# Shaping a helical minibinder against MutT

The surface that the binder covered on bacterial MutT, an 8-oxo-dGTP pyrophosphatase of the NUDIX family, was rich in charge. It included a glutamate-rich helix, an acidic loop studded with aromatic rings, and a patch of arginines beside a tyrosine and a histidine.

Target sequence: MDVIERNVVRAVVLDQHDCVLLFHTRDPHYPELGTWWELPGGGIEPGETYREAVVRELAEETGIRITAEQVGTPSWRRRATFRYRGHRRINNEVVVLVRLPTAGPEVVGDSRVEFEDEDYFDHRWYPVAEVLASTEQFYPRQLPGLLGPFLAGEEIDEPYEEWS

Starting binder, 81 residues: GYEKLMRKPRPLWKVLAPRSLADLNRLVRRLNEARAALQADPGDIELGFNADIKQRKVMRAVVRFERKVAAKRRARGEPPQ

The predicted pose of the binder on its target:
Amino acid sequence: MDVIERNVVRAVVLDQHDCVLLFHTRDPHYPELGTWWELPGGGIEPGETYREAVVRELAEETGIRITAEQVGTPSWRRRATFRYRGHRRINNEVVVLVRLPTAGPEVVGDSRVEFEDEDYFDHRWYPVAEVLASTEQFYPRQLPGLLGPFLAGEEIDEPYEEWS
Amino acid sequence: GYEKLMRKPRPLWKVLAPRSLADLNRLVRRLNEARAALQADPGDIELGFNADIKQRKVMRAVVRFERKVAAKRRARGEPPQ
């Protein structure tokens, strides 16, 4: 089985009320994983800096428009592995902070209406305090334990995560 | 506001949310490029993954566009739908 590696950005997007943007998702090919709340992000494209990738990914996934100067430095670095359609993938991820000066906008409409496809998609502006105390499943899995140190400005080199 | 500039017959939704429509059209173009690449090499797992990602982005953008148009219609006093 060939291992495919990607460079990925993830964004902790905080609104003025200290709520973080998370997406509720699943992998329909691996239903045993259940559902989880995931940080927005995606692959860094050829020729992109990590800041450019965050700006593009937020616009594409959420419609939120930010400038590169709103993107924090990548103080949280991680490596994660997971399966996708029978193939092993590795993400080399950097996590950055993006602070919005306003309340978090609605980024996805009523997602329960939208797809007959394999993917169900919803979002929440999740209060940080609730994430820290939550027993729900997250990606990164360690988000409840690491979000606090991250927001405090600590450098994080996360242990290798085997998500699936 | 660009609704006031519209004196010619056009679909109202194109006038109400032109930036969201432009965003959607850009994502559709990127999806079509991804599908063309996959069609040229249909066994490439990364091209398949990329096309799946782009399809999901387009679907989310459709919902955002529809929501934006509905909100602007309500702000103008128009009935739902």

All structures and binding outcomes here were computed, not measured at the bench. Each candidate was compared with the parent sequence, the best design up to that point. Swaps always refer to binder residues.

## Glu46→Arg and Lys54→Pro

This candidate came out behind in the prediction and was dropped. In the binder's third helix, Glu46 had formed a salt bridge with target Arg89, while Lys54 only grazed the target. No reliable complex emerged after the swaps. Arginine might have repelled Arg89, or proline might have disrupted the helix.

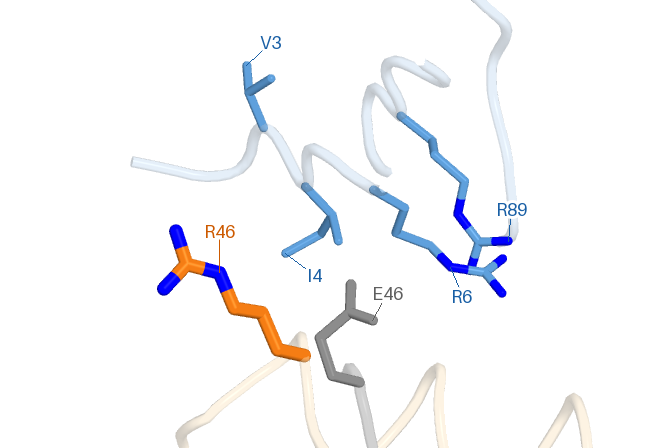
Glu46→Arg near target Ile4, Arg6 and Arg89, with the old side chain gray, the new one orange and target residues blue. The close-ups each come from a single predicted structure, whose polar contacts are dashed; the text goes by what most predictions agree on, which may be fewer bonds.

## Asp52→Gln and Met59→Arg

Predicted affinity was essentially unchanged, so the parent sequence stayed. Gln52 kept the hydrogen bond to target Tyr84 but lost aspartate's salt bridge with Arg85. Further along the third helix, Arg59 traded methionine's contact with target Phe115 for a salt bridge with Asp117, while binder Arg56 lost its pairing with target Asp119. Gains and losses may have cancelled.

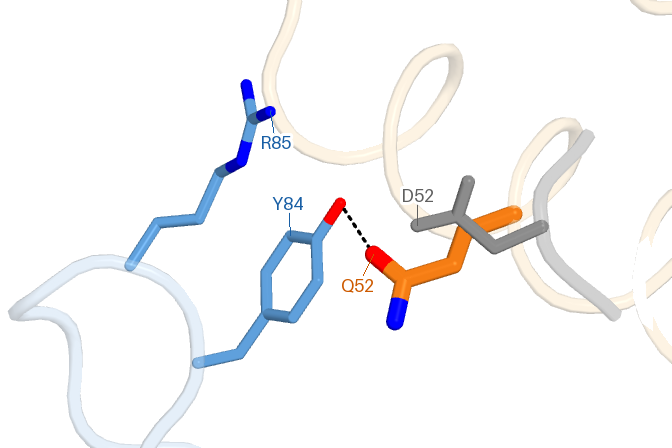
Asp52→Gln beside target Tyr84 and Arg85.

## Lys8→Leu and Phe49→Asp

These swaps outperformed the parent sequence in silico and were kept. Phe49 had rested against target Arg6, Tyr84 and Arg89. Asp49 still touched Tyr84, and added a salt bridge with Arg85 and a hydrogen bond to His87, suggesting that a carboxylate suited this basic patch.

Position 8, in the first helix, made no lasting contact before or after, though its contribution could not be excluded. The binder also shifted, gaining a salt bridge from its Arg67 to target Asp122 and losing those made by its Glu46 and Asp52.

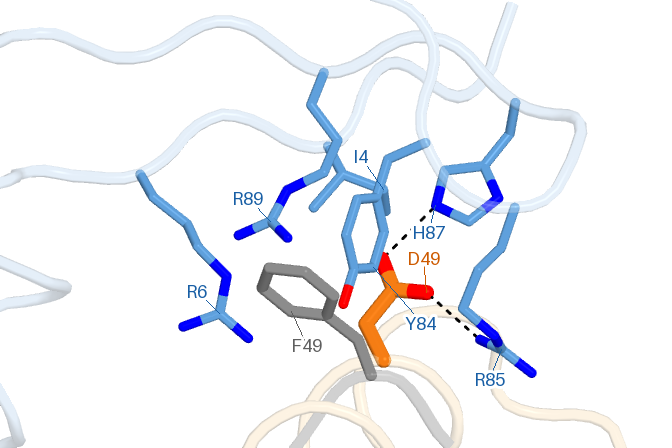
Phe49→Asp among target Arg6, Tyr84, Arg85, His87 and Arg89.

## Leu27→Gln and Asp49→Gln

The candidate was expected to be a much weaker binder and was discarded. Leu27, in the second helix, had leaned on target Glu60, and Asp49 had engaged the basic patch. The complex could no longer be modelled with confidence. Losing either the hydrophobic contact or the negative charge could have been responsible.

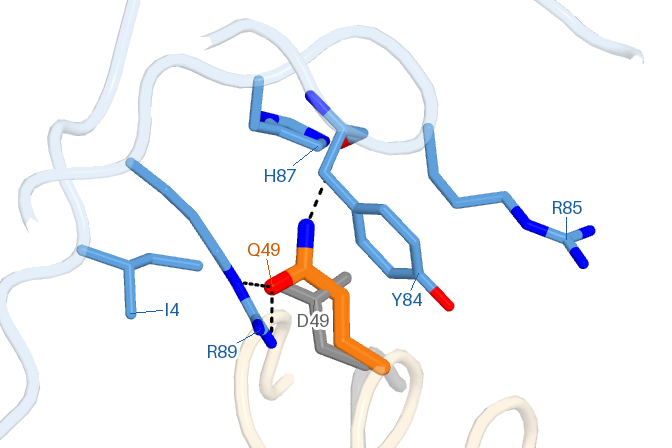
Asp49→Gln near target Tyr84, Arg85, His87 and Arg89.

## Arg26→Tyr

Arg26→Tyr came out ahead in the prediction and was carried forward. The arginine, in the second helix, had sat close to target Arg65, positive against positive. Tyrosine instead lay against target Glu60 and hydrogen-bonded to it. This lone swap probably both relieved repulsion and added a useful contact.

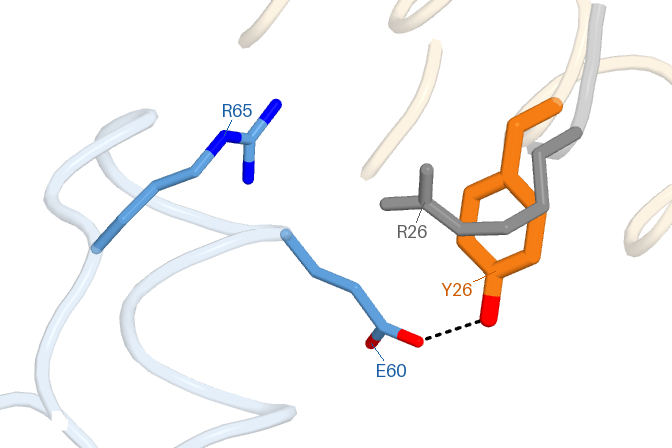
Arg26→Tyr beside target Glu60 and Arg65.

## Asp23→Glu, Asp49→Gln and Ile53→Gln

Predicted affinity was far lower, and the parent sequence stood. Binder Asp23 had paired with target Arg65, Asp49 by now reached Arg89 as well as Arg85, and Ile53 had only brushed the target. The candidate had no dependable placement. Gln49 had now appeared in two such results, making it a suspect, although it was never tested alone.

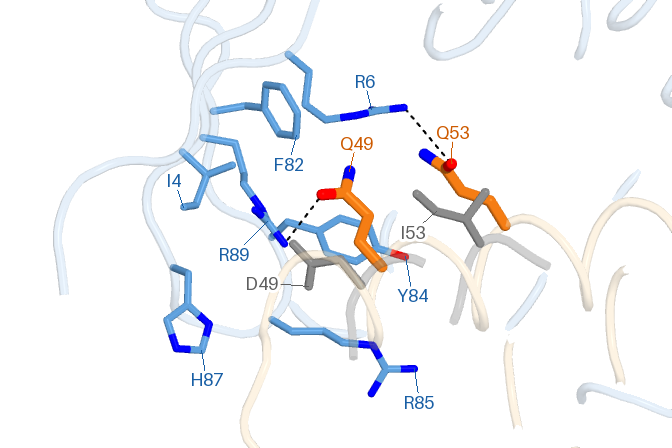
Asp49→Gln and Ile53→Gln near target Arg6, Tyr84, Arg85 and Arg89.

## Ala17→Asp and Lys54→Tyr

This pair was expected to help and entered the parent sequence. Lys54 had only skimmed target Glu45, whereas Tyr54 pressed against Glu60 and hydrogen-bonded to it, as binder Tyr26 did. Position 17, in a loop, had no sustained target contact in either form, so the tyrosine was the likelier contributor. Binder Asp52 also regained its salt bridge with target Arg85, while Arg67 lost its own with Asp122.

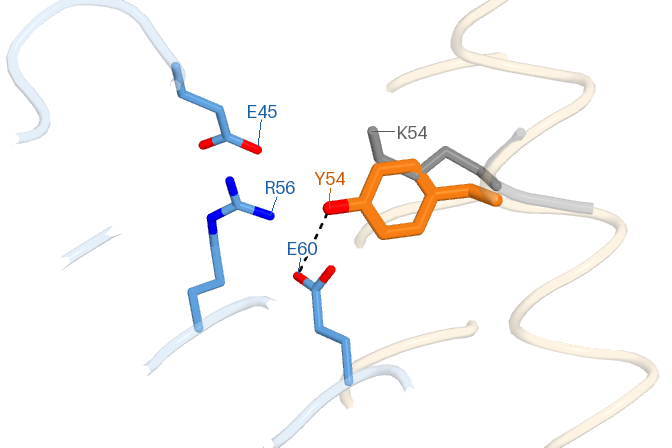
Lys54→Tyr near target Glu45, Arg56 and Glu60.

## Asn50→Phe

Asn50→Phe finished about level in the prediction and was not adopted. The asparagine, in the third helix, had no persistent partner on the target, and the larger ring only just reached target Glu45. Added bulk apparently offered little without a surface to bury it against.

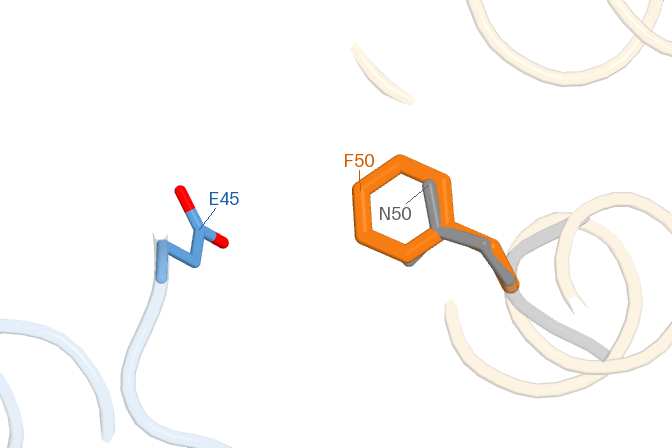
Asn50→Phe near target Glu45.

## Glu46→Lys, Gly48→Tyr and Tyr54→His

The three swaps underperformed badly in silico and were rejected. Lys46 preserved the contact with target Ile4, and Tyr48 settled against Arg85, which glycine had scarcely touched. However, binder Asp49 lost its bonds to target Arg85 and His87, and the shorter His54 did not hold Glu60. Crowding near position 49 and the missing tyrosine could each have contributed.

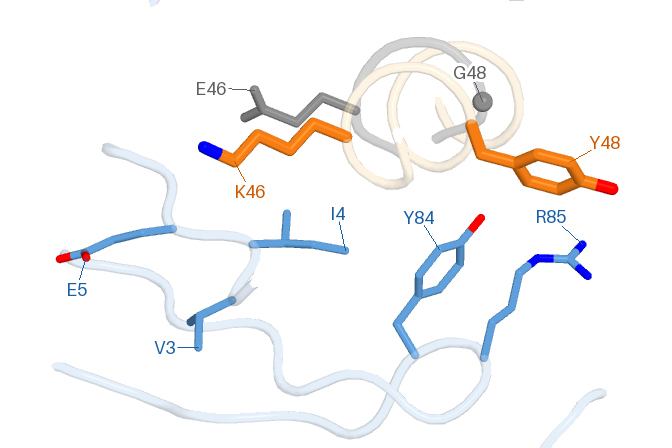
Glu46→Lys and Gly48→Tyr near target Ile4, Tyr84 and Arg85.

## Pro9→Val, Asn50→Phe and Ile53→Asp

Predicted affinity was higher, and all three swaps were retained, including the phenylalanine that had made no difference alone. Their own contacts explained little. Position 9 still had no regular partner, Phe50 grazed target Glu45, and Asp53 gave up isoleucine's faint contacts with the basic patch.

Elsewhere, the binder's first helix engaged: Lys4 formed a salt bridge with target Glu116, and Leu8 met Phe115. Removing a proline may have steadied that helix, but Val9 was not tested separately.

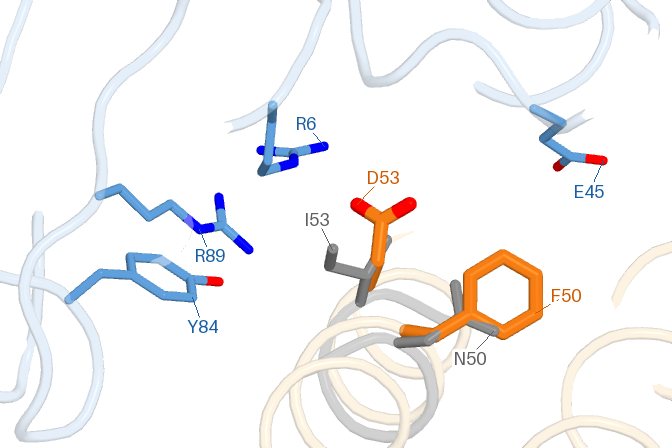
Ile53→Asp and Asn50→Phe near target Arg6, Glu45, Tyr84 and Arg89.

## Gly48→Gln and Arg56→Gln

This combination was expected to hurt and was set aside. Binder Arg56 had paired with target Asp119 and lain against Tyr120, whereas glutamine merely brushed Thr25. Gln48 made side-chain contact with target Arg85 in place of glycine's backbone hydrogen bond. As with Tyr48, neighbouring Asp49 lost its hold on Arg85 and His87, hinting that there was little spare room here.

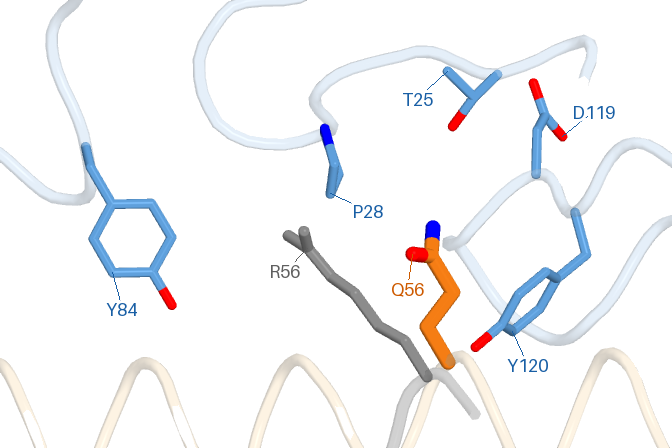
Arg56→Gln near target Thr25, Asp119 and Tyr120.

## Gly48→Glu, Asp49→Arg and Gln55→Ser

The candidate fell behind the parent sequence in the prediction and was not kept. Arg49 touched target Phe82 and Tyr84, but it lacked aspartate's salt bridges and brought a positive charge close to Arg6. Glu48 rested on target Arg85 without the backbone hydrogen bond, and Ser55 lost marginal contacts with Glu118 and Tyr120. Charge reversal within the basic patch was a plausible cause.

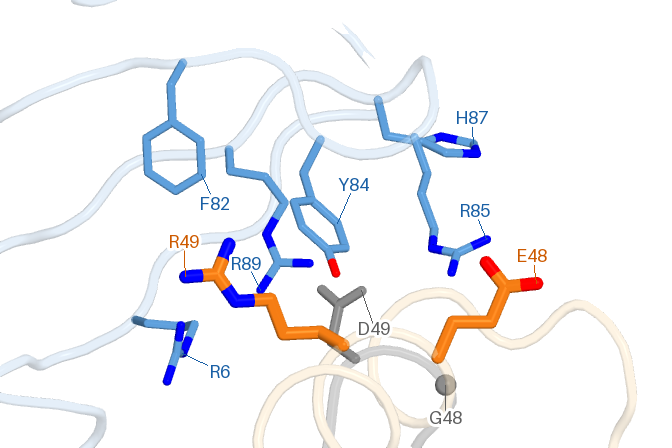
Asp49→Arg and Gly48→Glu among target Arg6, Phe82, Tyr84 and Arg85.

## Ile45→Pro and Arg56→Glu

A weaker binder was expected from these swaps, so the parent sequence remained. Pro45 retained isoleucine's contacts with target Asp2, Ile4 and His87. Glu56, however, lost Asp119 and Tyr120, consistent with a poor match between an acid and an acidic loop. Binder Lys4 and Asp49 also lost salt bridges, and an effect of proline on the third helix remained possible.

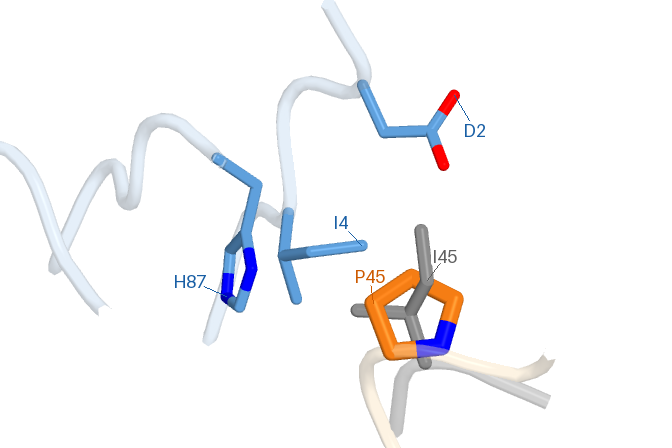
Ile45→Pro beside target Asp2, Ile4 and His87.

## Asp23→Asn, Phe50→Met and Tyr54→Met

This candidate came out far behind in the prediction and was abandoned. Neutral Asn23 lost the salt bridge with target Arg65, and Met54, lacking tyrosine's ring and hydroxyl, let go of Glu60. Met50 remained as peripheral as phenylalanine. The losses at 23 and 54 seemed the likeliest causes, though binder Lys4 also parted from target Glu116.

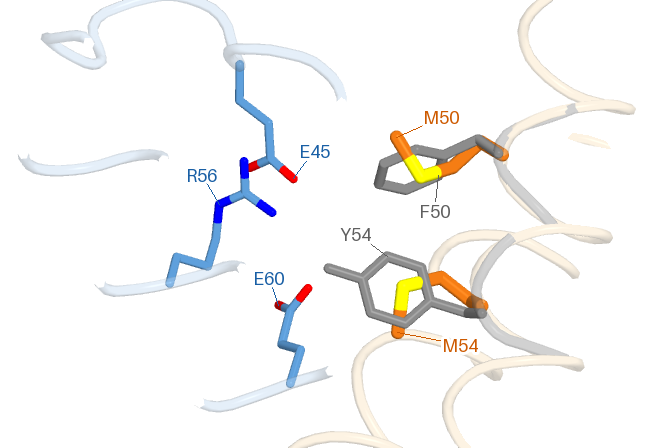
Tyr54→Met and Phe50→Met near target Glu45, Arg56 and Glu60.

## Lys4→Tyr, Asp23→Trp and Leu27→Arg

With these swaps, predicted affinity was much lower, and none was carried forward. They removed the binder's charged partners for target Glu116 and Arg65, along with the leucine against Glu60. No trustworthy arrangement of the complex was found, leaving the individual effects unresolved.

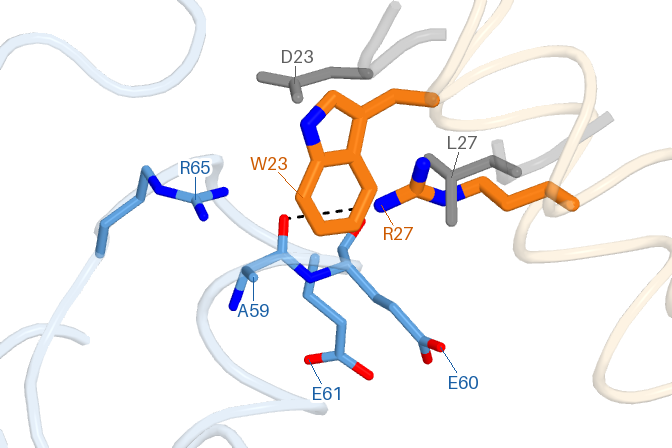
Asp23→Trp and Leu27→Arg near target Ala59, Glu60, Glu61 and Arg65.

## Lys4→His, Lys57→Arg and Arg64→Trp

The set underperformed by a wide margin in silico and was discarded. Arg57 kept lysine's salt bridges with target Glu57 and Glu60, while His4 touched Glu116 without one. Arg64 had hydrogen-bonded to the backbone of target Glu61. Trp64 bonded to that of Thr62 instead and spread across Leu21, Ile64, Pro105 and His123.

Meanwhile, binder Tyr26 lost its hydrogen bond to target Glu60, and binder Arg56 and Met59 left Tyr120. The bulky ring may have gained its contacts by displacing others.

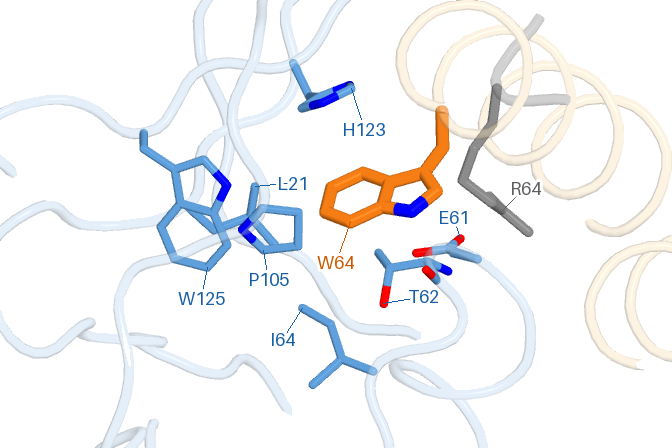
Arg64→Trp among target Leu21, Glu61, Thr62, Ile64, Pro105 and His123.

## Met59→Glu

Met59→Glu was expected to hurt, and methionine stayed. It had nestled against target Phe115 and Tyr120, whereas glutamate kept only Phe115, and binder Lys4 lost its contacts with Phe115 and Glu116. Because Arg59 had been tolerated in an earlier pair, the likely problem was negative charge beside an acidic loop, more than polarity itself.

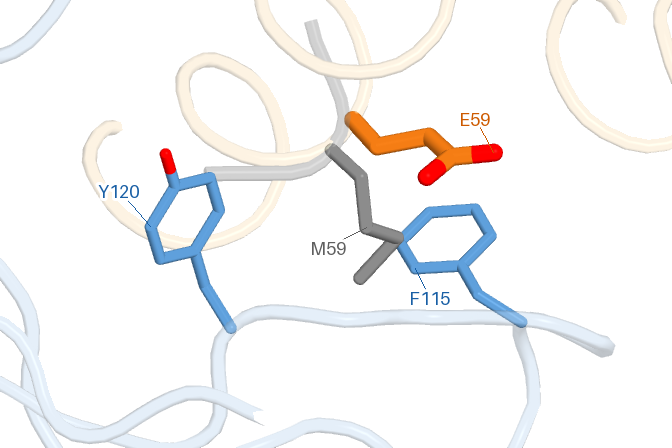
Met59→Glu beside target Phe115 and Tyr120.

## What the target wanted from a binder

The best design came from Pro9→Val, Asn50→Phe and Ile53→Asp, added to Lys8→Leu, Phe49→Asp, Arg26→Tyr, Ala17→Asp and Lys54→Tyr. Its interface was modelled with confidence, and its predicted affinity was far higher than at the start.

Final sequence: GYEKLMRLVRPLWKVLDPRSLADLNYLVRRLNEARAALQADPGDIELGDFADDYQRKVMRAVVRFERKVAAKRRARGEPPQ

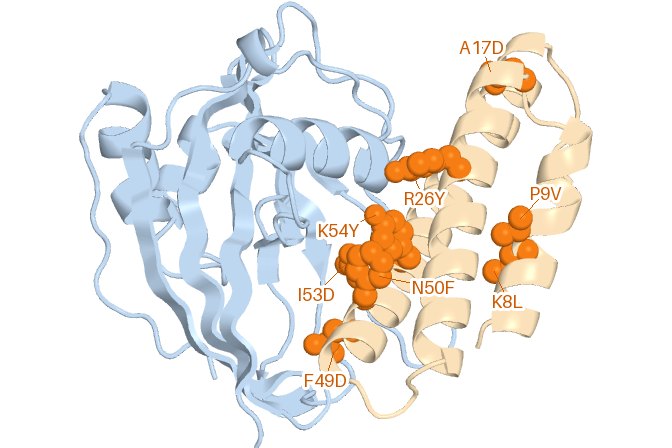
The final complex, with the target pale blue, the binder pale orange and side chains that differ from the start as orange spheres.

At the target's basic patch of Arg85, His87 and Arg89, the predictions favored aspartate at binder position 49, with a small glycine at 48. Around target Glu60, they favored tyrosines at 26 and 54, offering both a ring and a hydrogen bond, supported by Leu27, Arg30 and Lys57. Binder Asp23 supplied the opposite charge for target Arg65.

Along the target's acidic, aromatic loop, the favored design placed positive Lys4 and Arg56 against Glu116 and Asp119, and hydrophobic Leu8 and Met59 against Phe115. Only the benefit of Tyr26 and the cost of Glu59 were isolated by single swaps, so the other preferences were less certain.

The predictions argued against acids at 56 or 59, glutamine or arginine at 49, larger side chains at 48, and giving up Asp23 or Tyr54. Extra bulk, as in Trp64, was no gain in a candidate that lost established polar contacts.